Side-chain changes in an antibody Fv modelled against an ArsR family regulator

The target is an ArsR family transcriptional regulator from Caldiarchaeum subterraneum: MKALATHSKVLELLRKMGGKAMLQSLYDEIRRSDPKPTLQDLLQTLMKLEIHGKVRVSSLDEERKVVELVENVS

The starting Fv, numbered sequentially along each chain, is: VH: QVQLVQSGAEVRKPGASVKVSCKASGDTSNRYILSWVRQAPGQGLEWMGSISAVYGLTAYAQKFQGRVTITADESTSTAYMELSSLRSEDTAIYYCARRSLRARYFPSWGKGTLVTVSS VL: DIQMTQSPSTLSASIGDRVTITCRASEGIYDNLAWYQQKPGKAPKLLIYKASSLQSGAPSRFSGSGSGTDFTLTISSLQPDDFATYYCQQNDGLEVTFGGGTKLEIK

All structures and effects on binding described here are computed predictions, not measurements.

The first mutant, heavy-chain p.Tyr55Phe in CDR-H2, ranks about level with the starting design, which remains the running best. The tyrosine lies against target Leu43, Leu46, Met47, Glu50 and Val57, and hydrogen-bonds to Glu50 and the Leu46 backbone. Phenylalanine gives up those bonds and the Leu43 contact but keeps the rest, suggesting that the ring matters more than its hydroxyl.

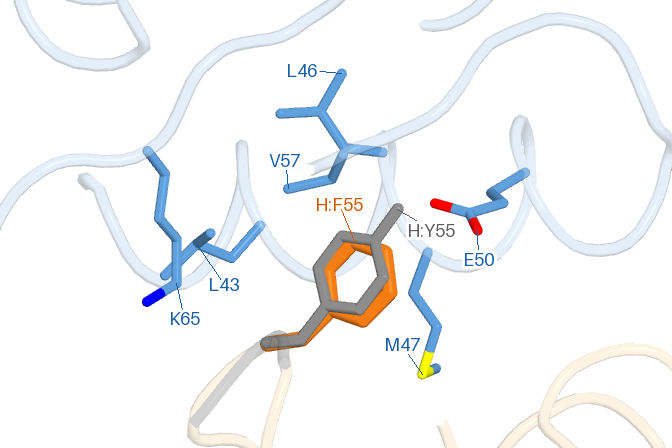
Heavy-chain p.Tyr55Phe is shown with the old side chain in gray, the new one in orange, and target residues including Leu46, Met47 and Glu50 in blue. Dashes in these pictures mark polar contacts in a single prediction; the text goes by what most predictions agree on, which may be fewer bonds.

Heavy-chain p.Arg31Ile, in CDR-H1, is predicted to destabilize the complex greatly. Arginine forms a salt bridge with target Glu50 and a hydrogen bond to the target Val57 backbone, despite the like charge of target Arg56 nearby. An isoleucine side chain can supply neither bond, which may be why the Fv can no longer be placed reliably.

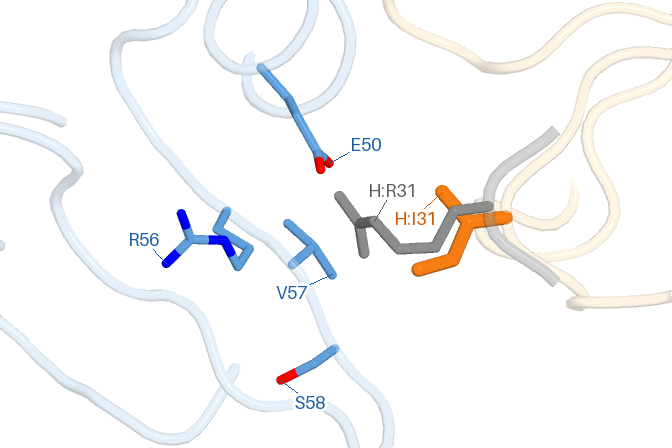
Heavy-chain p.Arg31Ile appears beside target Glu50, Arg56 and Val57.

With heavy-chain p.Leu57Tyr/p.Arg104Ala, the modelled interaction gets far weaker. The CDR-H2 leucine rests on a helical surface formed by target Gln40, Leu43, Gln44 and Met47, while the CDR-H3 arginine only grazes target Ile51 and His52. Tyrosine may crowd the helix, but the mutant's binding mode is uncertain and neither change can be singled out.

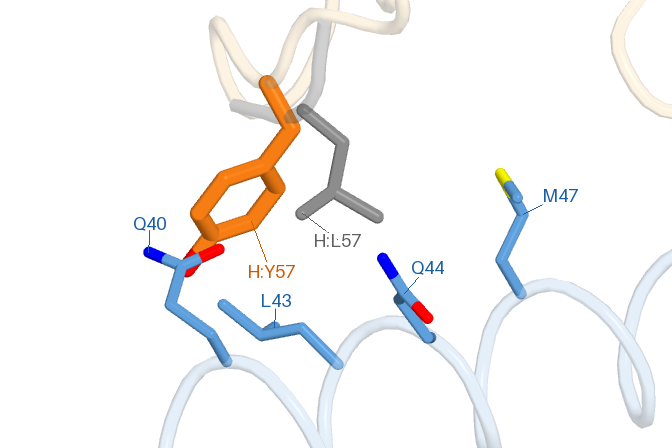
Heavy-chain p.Leu57Tyr is overlaid on the earlier pose, near target Gln40, Leu43, Gln44 and Met47.

Heavy-chain p.Arg31Lys/p.Leu101Pro ranks far worse than the running best. Both original residues meet target Glu50, the arginine through its charge and the CDR-H3 leucine through close contact. Lysine preserves the charge with less reach, and proline could distort the loop, but there is no dependable structure to distinguish these effects.

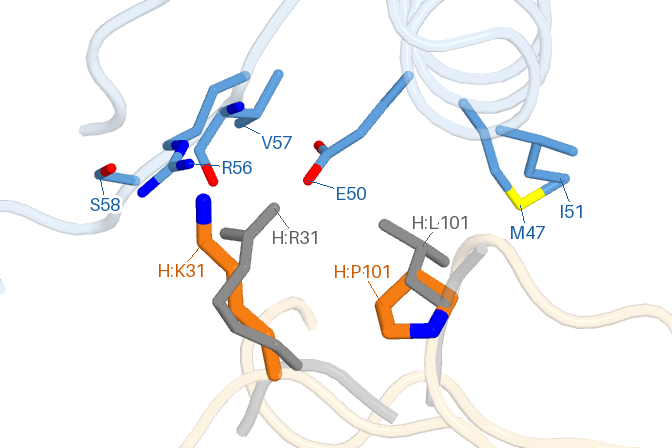
Heavy-chain p.Arg31Lys/p.Leu101Pro is superimposed on the earlier pose, with target Glu50, Ile51 and Val57.

Combining heavy-chain p.Tyr55Trp/light-chain p.Asp92Trp is computed to be highly unfavorable. One change enlarges the ring beside target Met47 and Val57, and the other removes a CDR-L3 salt bridge to target Lys48. Added bulk or lost charge could be responsible, since the prediction leaves the new contacts unresolved.

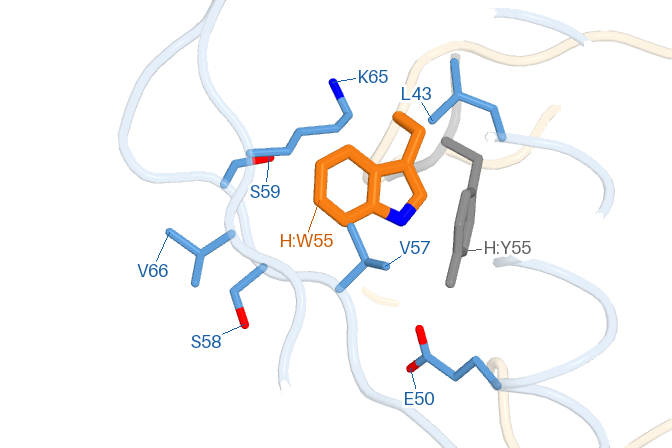
Heavy-chain p.Tyr55Trp is laid onto the earlier pose, among target Leu43, Glu50, Val57 and Lys65.

Heavy-chain p.Leu57Gly/p.Arg102Lys is expected to reduce affinity sharply. Glycine removes the side chain covering the target helix around Leu43 and Met47, while lysine replaces a CDR-H3 arginine that leans on target Ile51. No trustworthy arrangement of the complex emerges, so the loss of nonpolar cover is only one possible cause.

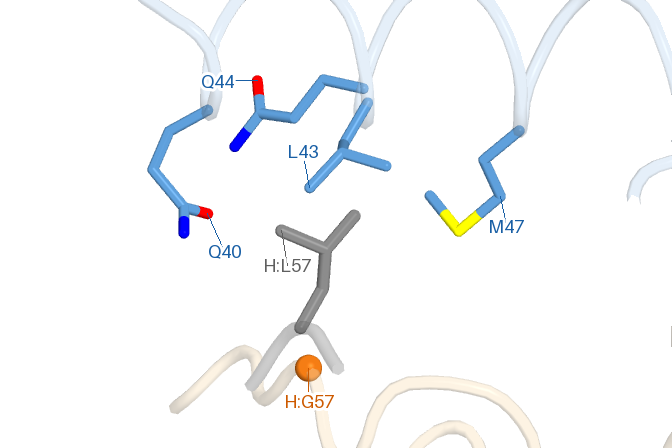
Heavy-chain p.Leu57Gly is placed in the earlier pose, opposite target Gln40, Leu43, Gln44 and Met47.

On its own, heavy-chain p.Tyr55Trp ranks worse than the running best. Tryptophan keeps the same neighbors and a hydrogen bond to target Glu50, but loses the bond to the target Leu46 backbone. Meanwhile, heavy-chain Leu101 gains contact with target Ile51, and heavy-chain Arg104 bonds to target His52. These contacts do not readily explain the decline, because phenylalanine loses the same backbone bond without penalty. The larger ring may simply fit less comfortably.

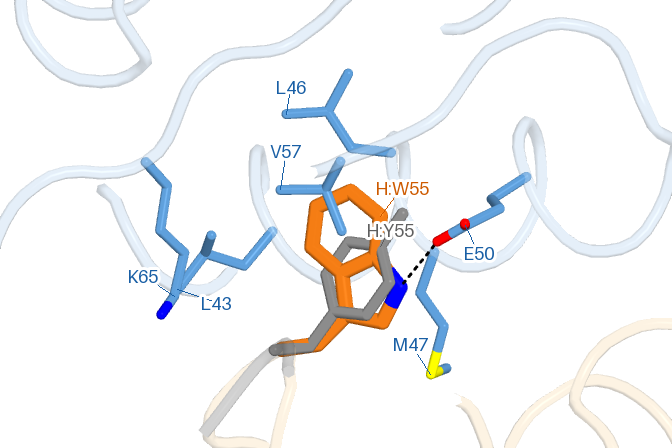
Heavy-chain p.Tyr55Trp is drawn with target Leu43, Leu46, Met47, Glu50 and Val57.

Heavy-chain p.Tyr55Lys makes the modelled interaction much weaker and leaves the Fv without a well-defined position. Lysine could in principle pair with target Glu50, but a flexible, charged chain is probably a poor substitute for a ring against target Leu43, Leu46, Met47 and Val57.

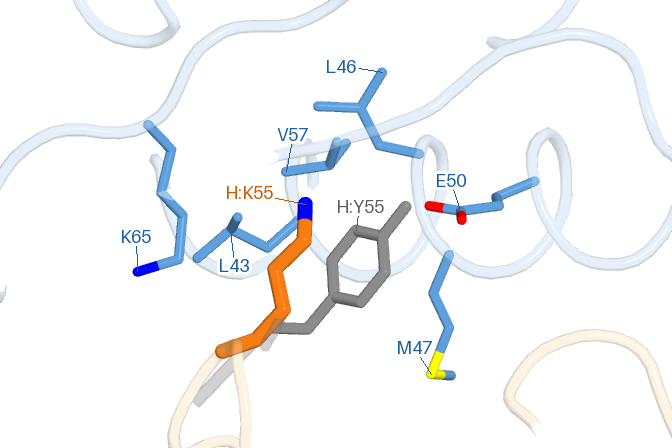
Heavy-chain p.Tyr55Lys is overlaid on the earlier pose, beside target Leu46, Met47 and Glu50.

Light-chain p.Gly93Tyr, in CDR-L3, is predicted to stabilize the complex, and this mutant becomes the running best. Glycine makes only glancing contact with target Met47 and Ile51, whereas tyrosine lies against target Lys48, Ile51 and His52. The gain probably comes from covering more of the helix, where an aliphatic side chain, a histidine ring and the hydrocarbon stem of a lysine all suit an aromatic partner.

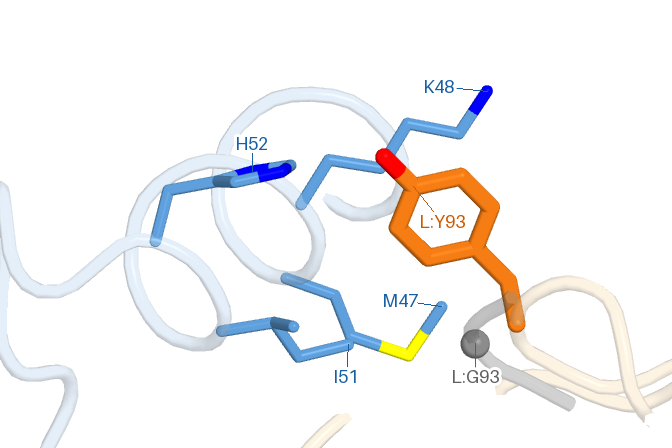
Light-chain p.Gly93Tyr is shown with target Met47, Lys48, Ile51 and His52.

In this new background, heavy-chain p.Tyr55His ranks far worse. Histidine still hydrogen-bonds to target Glu50 and touches target Met47 and Val57, but it loses target Leu43 and Leu46. Keeping a polar bond apparently cannot make up for a smaller, less hydrophobic ring.

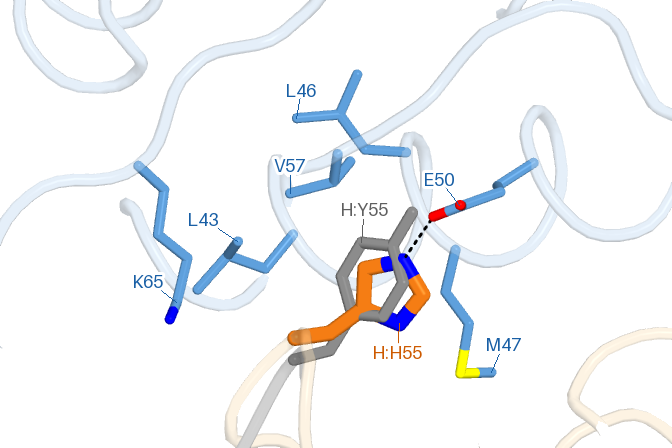
Target Leu43, Leu46, Met47, Glu50 and Val57 are drawn around heavy-chain p.Tyr55His.

The mutant with heavy-chain p.Arg31Lys/light-chain p.Asp92Glu is computed to be favorable, and both changes are carried forward. Lysine retains the salt bridge to target Glu50 and the bond to the target Val57 backbone, and now lies against Glu50 instead of the positive target Arg56. The light-chain aspartate has no persistent target contact in this background, whereas the longer glutamate hydrogen-bonds to target His52. Less repulsion, the new bond or both may account for the gain. Lysine is evidently acceptable here, which casts suspicion on the proline that accompanied it earlier.

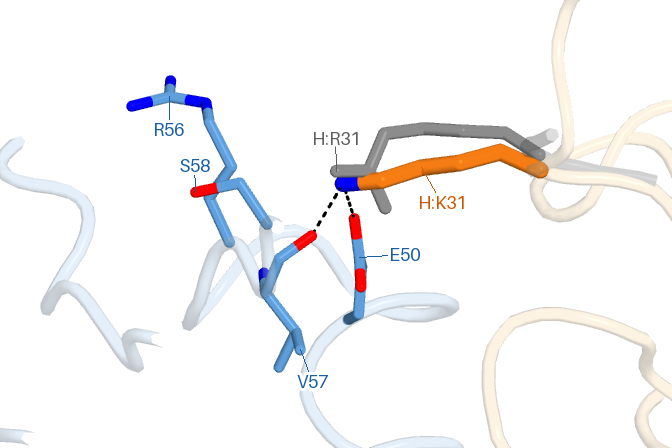
Heavy-chain p.Arg31Lys appears with target Glu50, Arg56, Val57 and Ser58.

Heavy-chain p.Val54Phe, in CDR-H2, is expected to enhance affinity and joins the running best. Valine only brushes target Lys65, while phenylalanine spreads across the target strand residues Val57, Ser58 and Lys65. This broader contact seems to outweigh the losses nearby, where heavy-chain Tyr55 gives up its bond to the target Leu46 backbone and heavy-chain Leu57 parts from target Leu43.

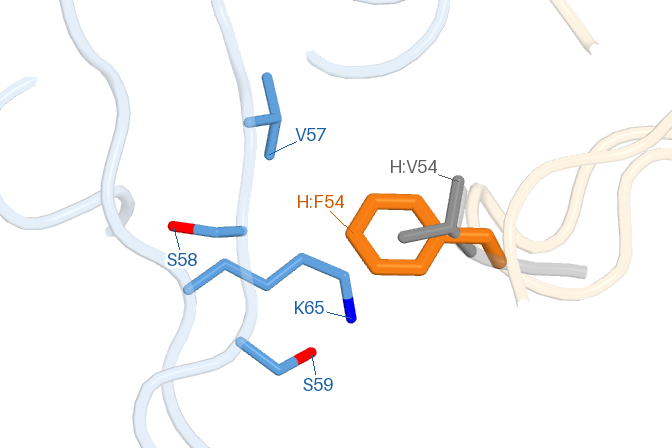
Heavy-chain p.Val54Phe is seen beside target Val57, Ser58, Ser59 and Lys65.

Heavy-chain p.Lys31Val/p.Arg104Asp is predicted to destabilize the complex severely. Valine loses the salt bridge to target Glu50 and the backbone bond to target Val57, which it now scarcely reaches. The arginine, by this stage bonded to the target Ile51 backbone, gives way to an aspartate with no lasting target contact. Light-chain Glu92 and Tyr93 also lose hydrogen bonds to target His52. The outcome resembles that of isoleucine at heavy-chain position 31, although here either change may contribute.

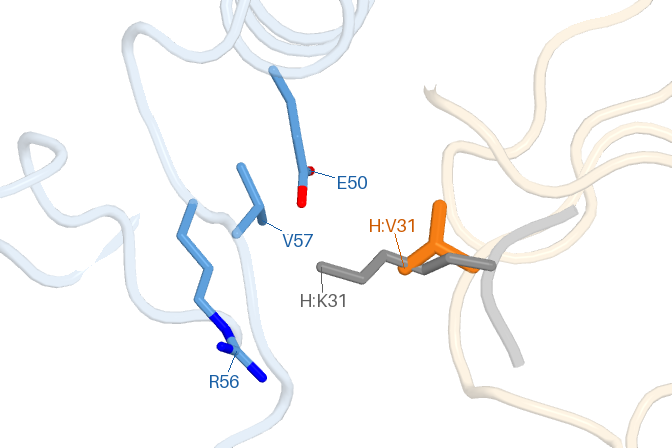
Heavy-chain p.Lys31Val is drawn with target Glu50, Arg56 and Val57.

For heavy-chain p.Tyr55Arg, the modelled interaction gets far weaker, and the Fv sits differently on the target. Arginine forms a salt bridge with target Glu50, bonds to the target Val57 backbone and still touches target Met47, but leaves target Leu43 and Leu46. As with lysine, charge appears unable to replace the ring's nonpolar contact.

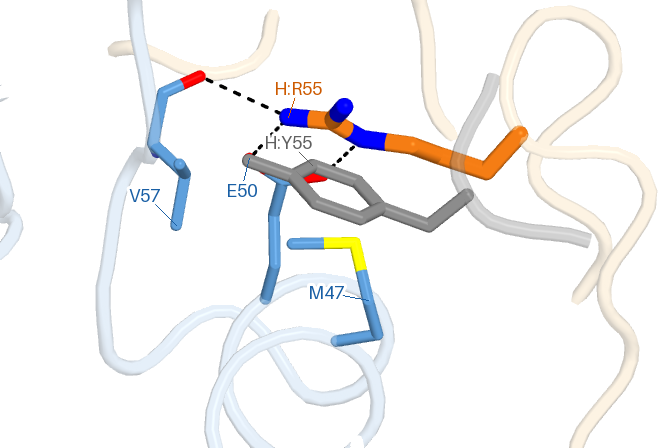
Heavy-chain p.Tyr55Arg is shown near target Met47, Glu50 and Val57, with the old binder laid onto the new pose.

Heavy-chain p.Arg102Ser is computed to be roughly neutral and is not carried forward. Arginine touches target Ile51 and hydrogen-bonds to its backbone, whereas serine has no consistent target partner. The contacts do not explain why so little is lost, but the outcome suggests that this arginine is dispensable.

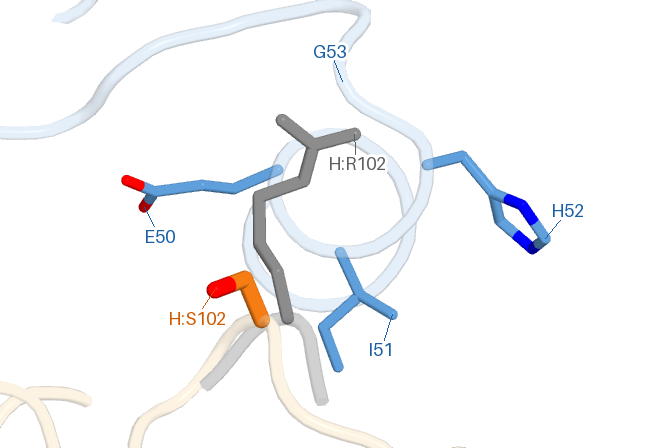
Heavy-chain p.Arg102Ser appears beside target Glu50, Ile51, His52 and Gly53.

Heavy-chain p.Leu57Val ranks worse, so leucine stays. Valine keeps contact with target Gln44 and Met47 and exchanges target Gln40 for Leu43. The shorter, beta-branched side chain may follow the helix less well, though that exchange alone does not establish the cause.

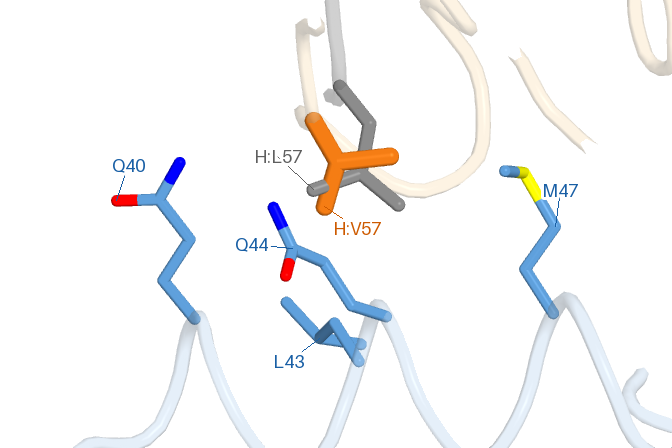
Heavy-chain p.Leu57Val is shown with target Gln40, Leu43, Gln44 and Met47.

The best design overall carries heavy-chain p.Arg31Lys/p.Val54Phe and light-chain p.Asp92Glu/p.Gly93Tyr. It ranks far better than the start, and its interface is predicted with confidence. Its sequence is: VH: QVQLVQSGAEVRKPGASVKVSCKASGDTSNKYILSWVRQAPGQGLEWMGSISAFYGLTAYAQKFQGRVTITADESTSTAYMELSSLRSEDTAIYYCARRSLRARYFPSWGKGTLVTVSS VL: DIQMTQSPSTLSASIGDRVTITCRASEGIYDNLAWYQQKPGKAPKLLIYKASSLQSGAPSRFSGSGSGTDFTLTISSLQPDDFATYYCQQNEYLEVTFGGGTKLEIK

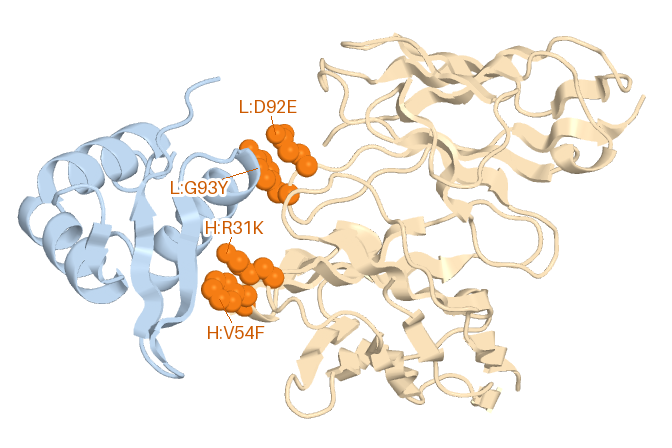
The whole final complex is shown with the target in pale blue, the binder in pale orange and the side chains that differ from the start as orange spheres.

Against this target, the predictions favor aromatic and aliphatic cover of the helix and neighboring strands, together with a positive partner for target Glu50. Heavy-chain position 55 is best served by tyrosine or phenylalanine, against the patch around target Leu46, Met47 and Val57. Phenylalanine at heavy-chain position 54 extends the contact across the strands, tyrosine at light-chain position 93 covers target Lys48, Ile51 and His52, and leucine is the best residue tried at heavy-chain position 57. The positive charge belongs at heavy-chain position 31, where lysine is favored in combination with glutamate at light-chain position 92. Heavy-chain Leu101 and Arg104 and light-chain Leu94 also meet the helix, but their individual worth is untested, while heavy-chain position 102 tolerates serine.

The predictions argue against a nonpolar residue at heavy-chain position 31 and against shortening heavy-chain Leu57. At heavy-chain position 55 they disfavor tryptophan and, much more strongly, histidine, lysine and arginine, even when the replacement can bond to target Glu50.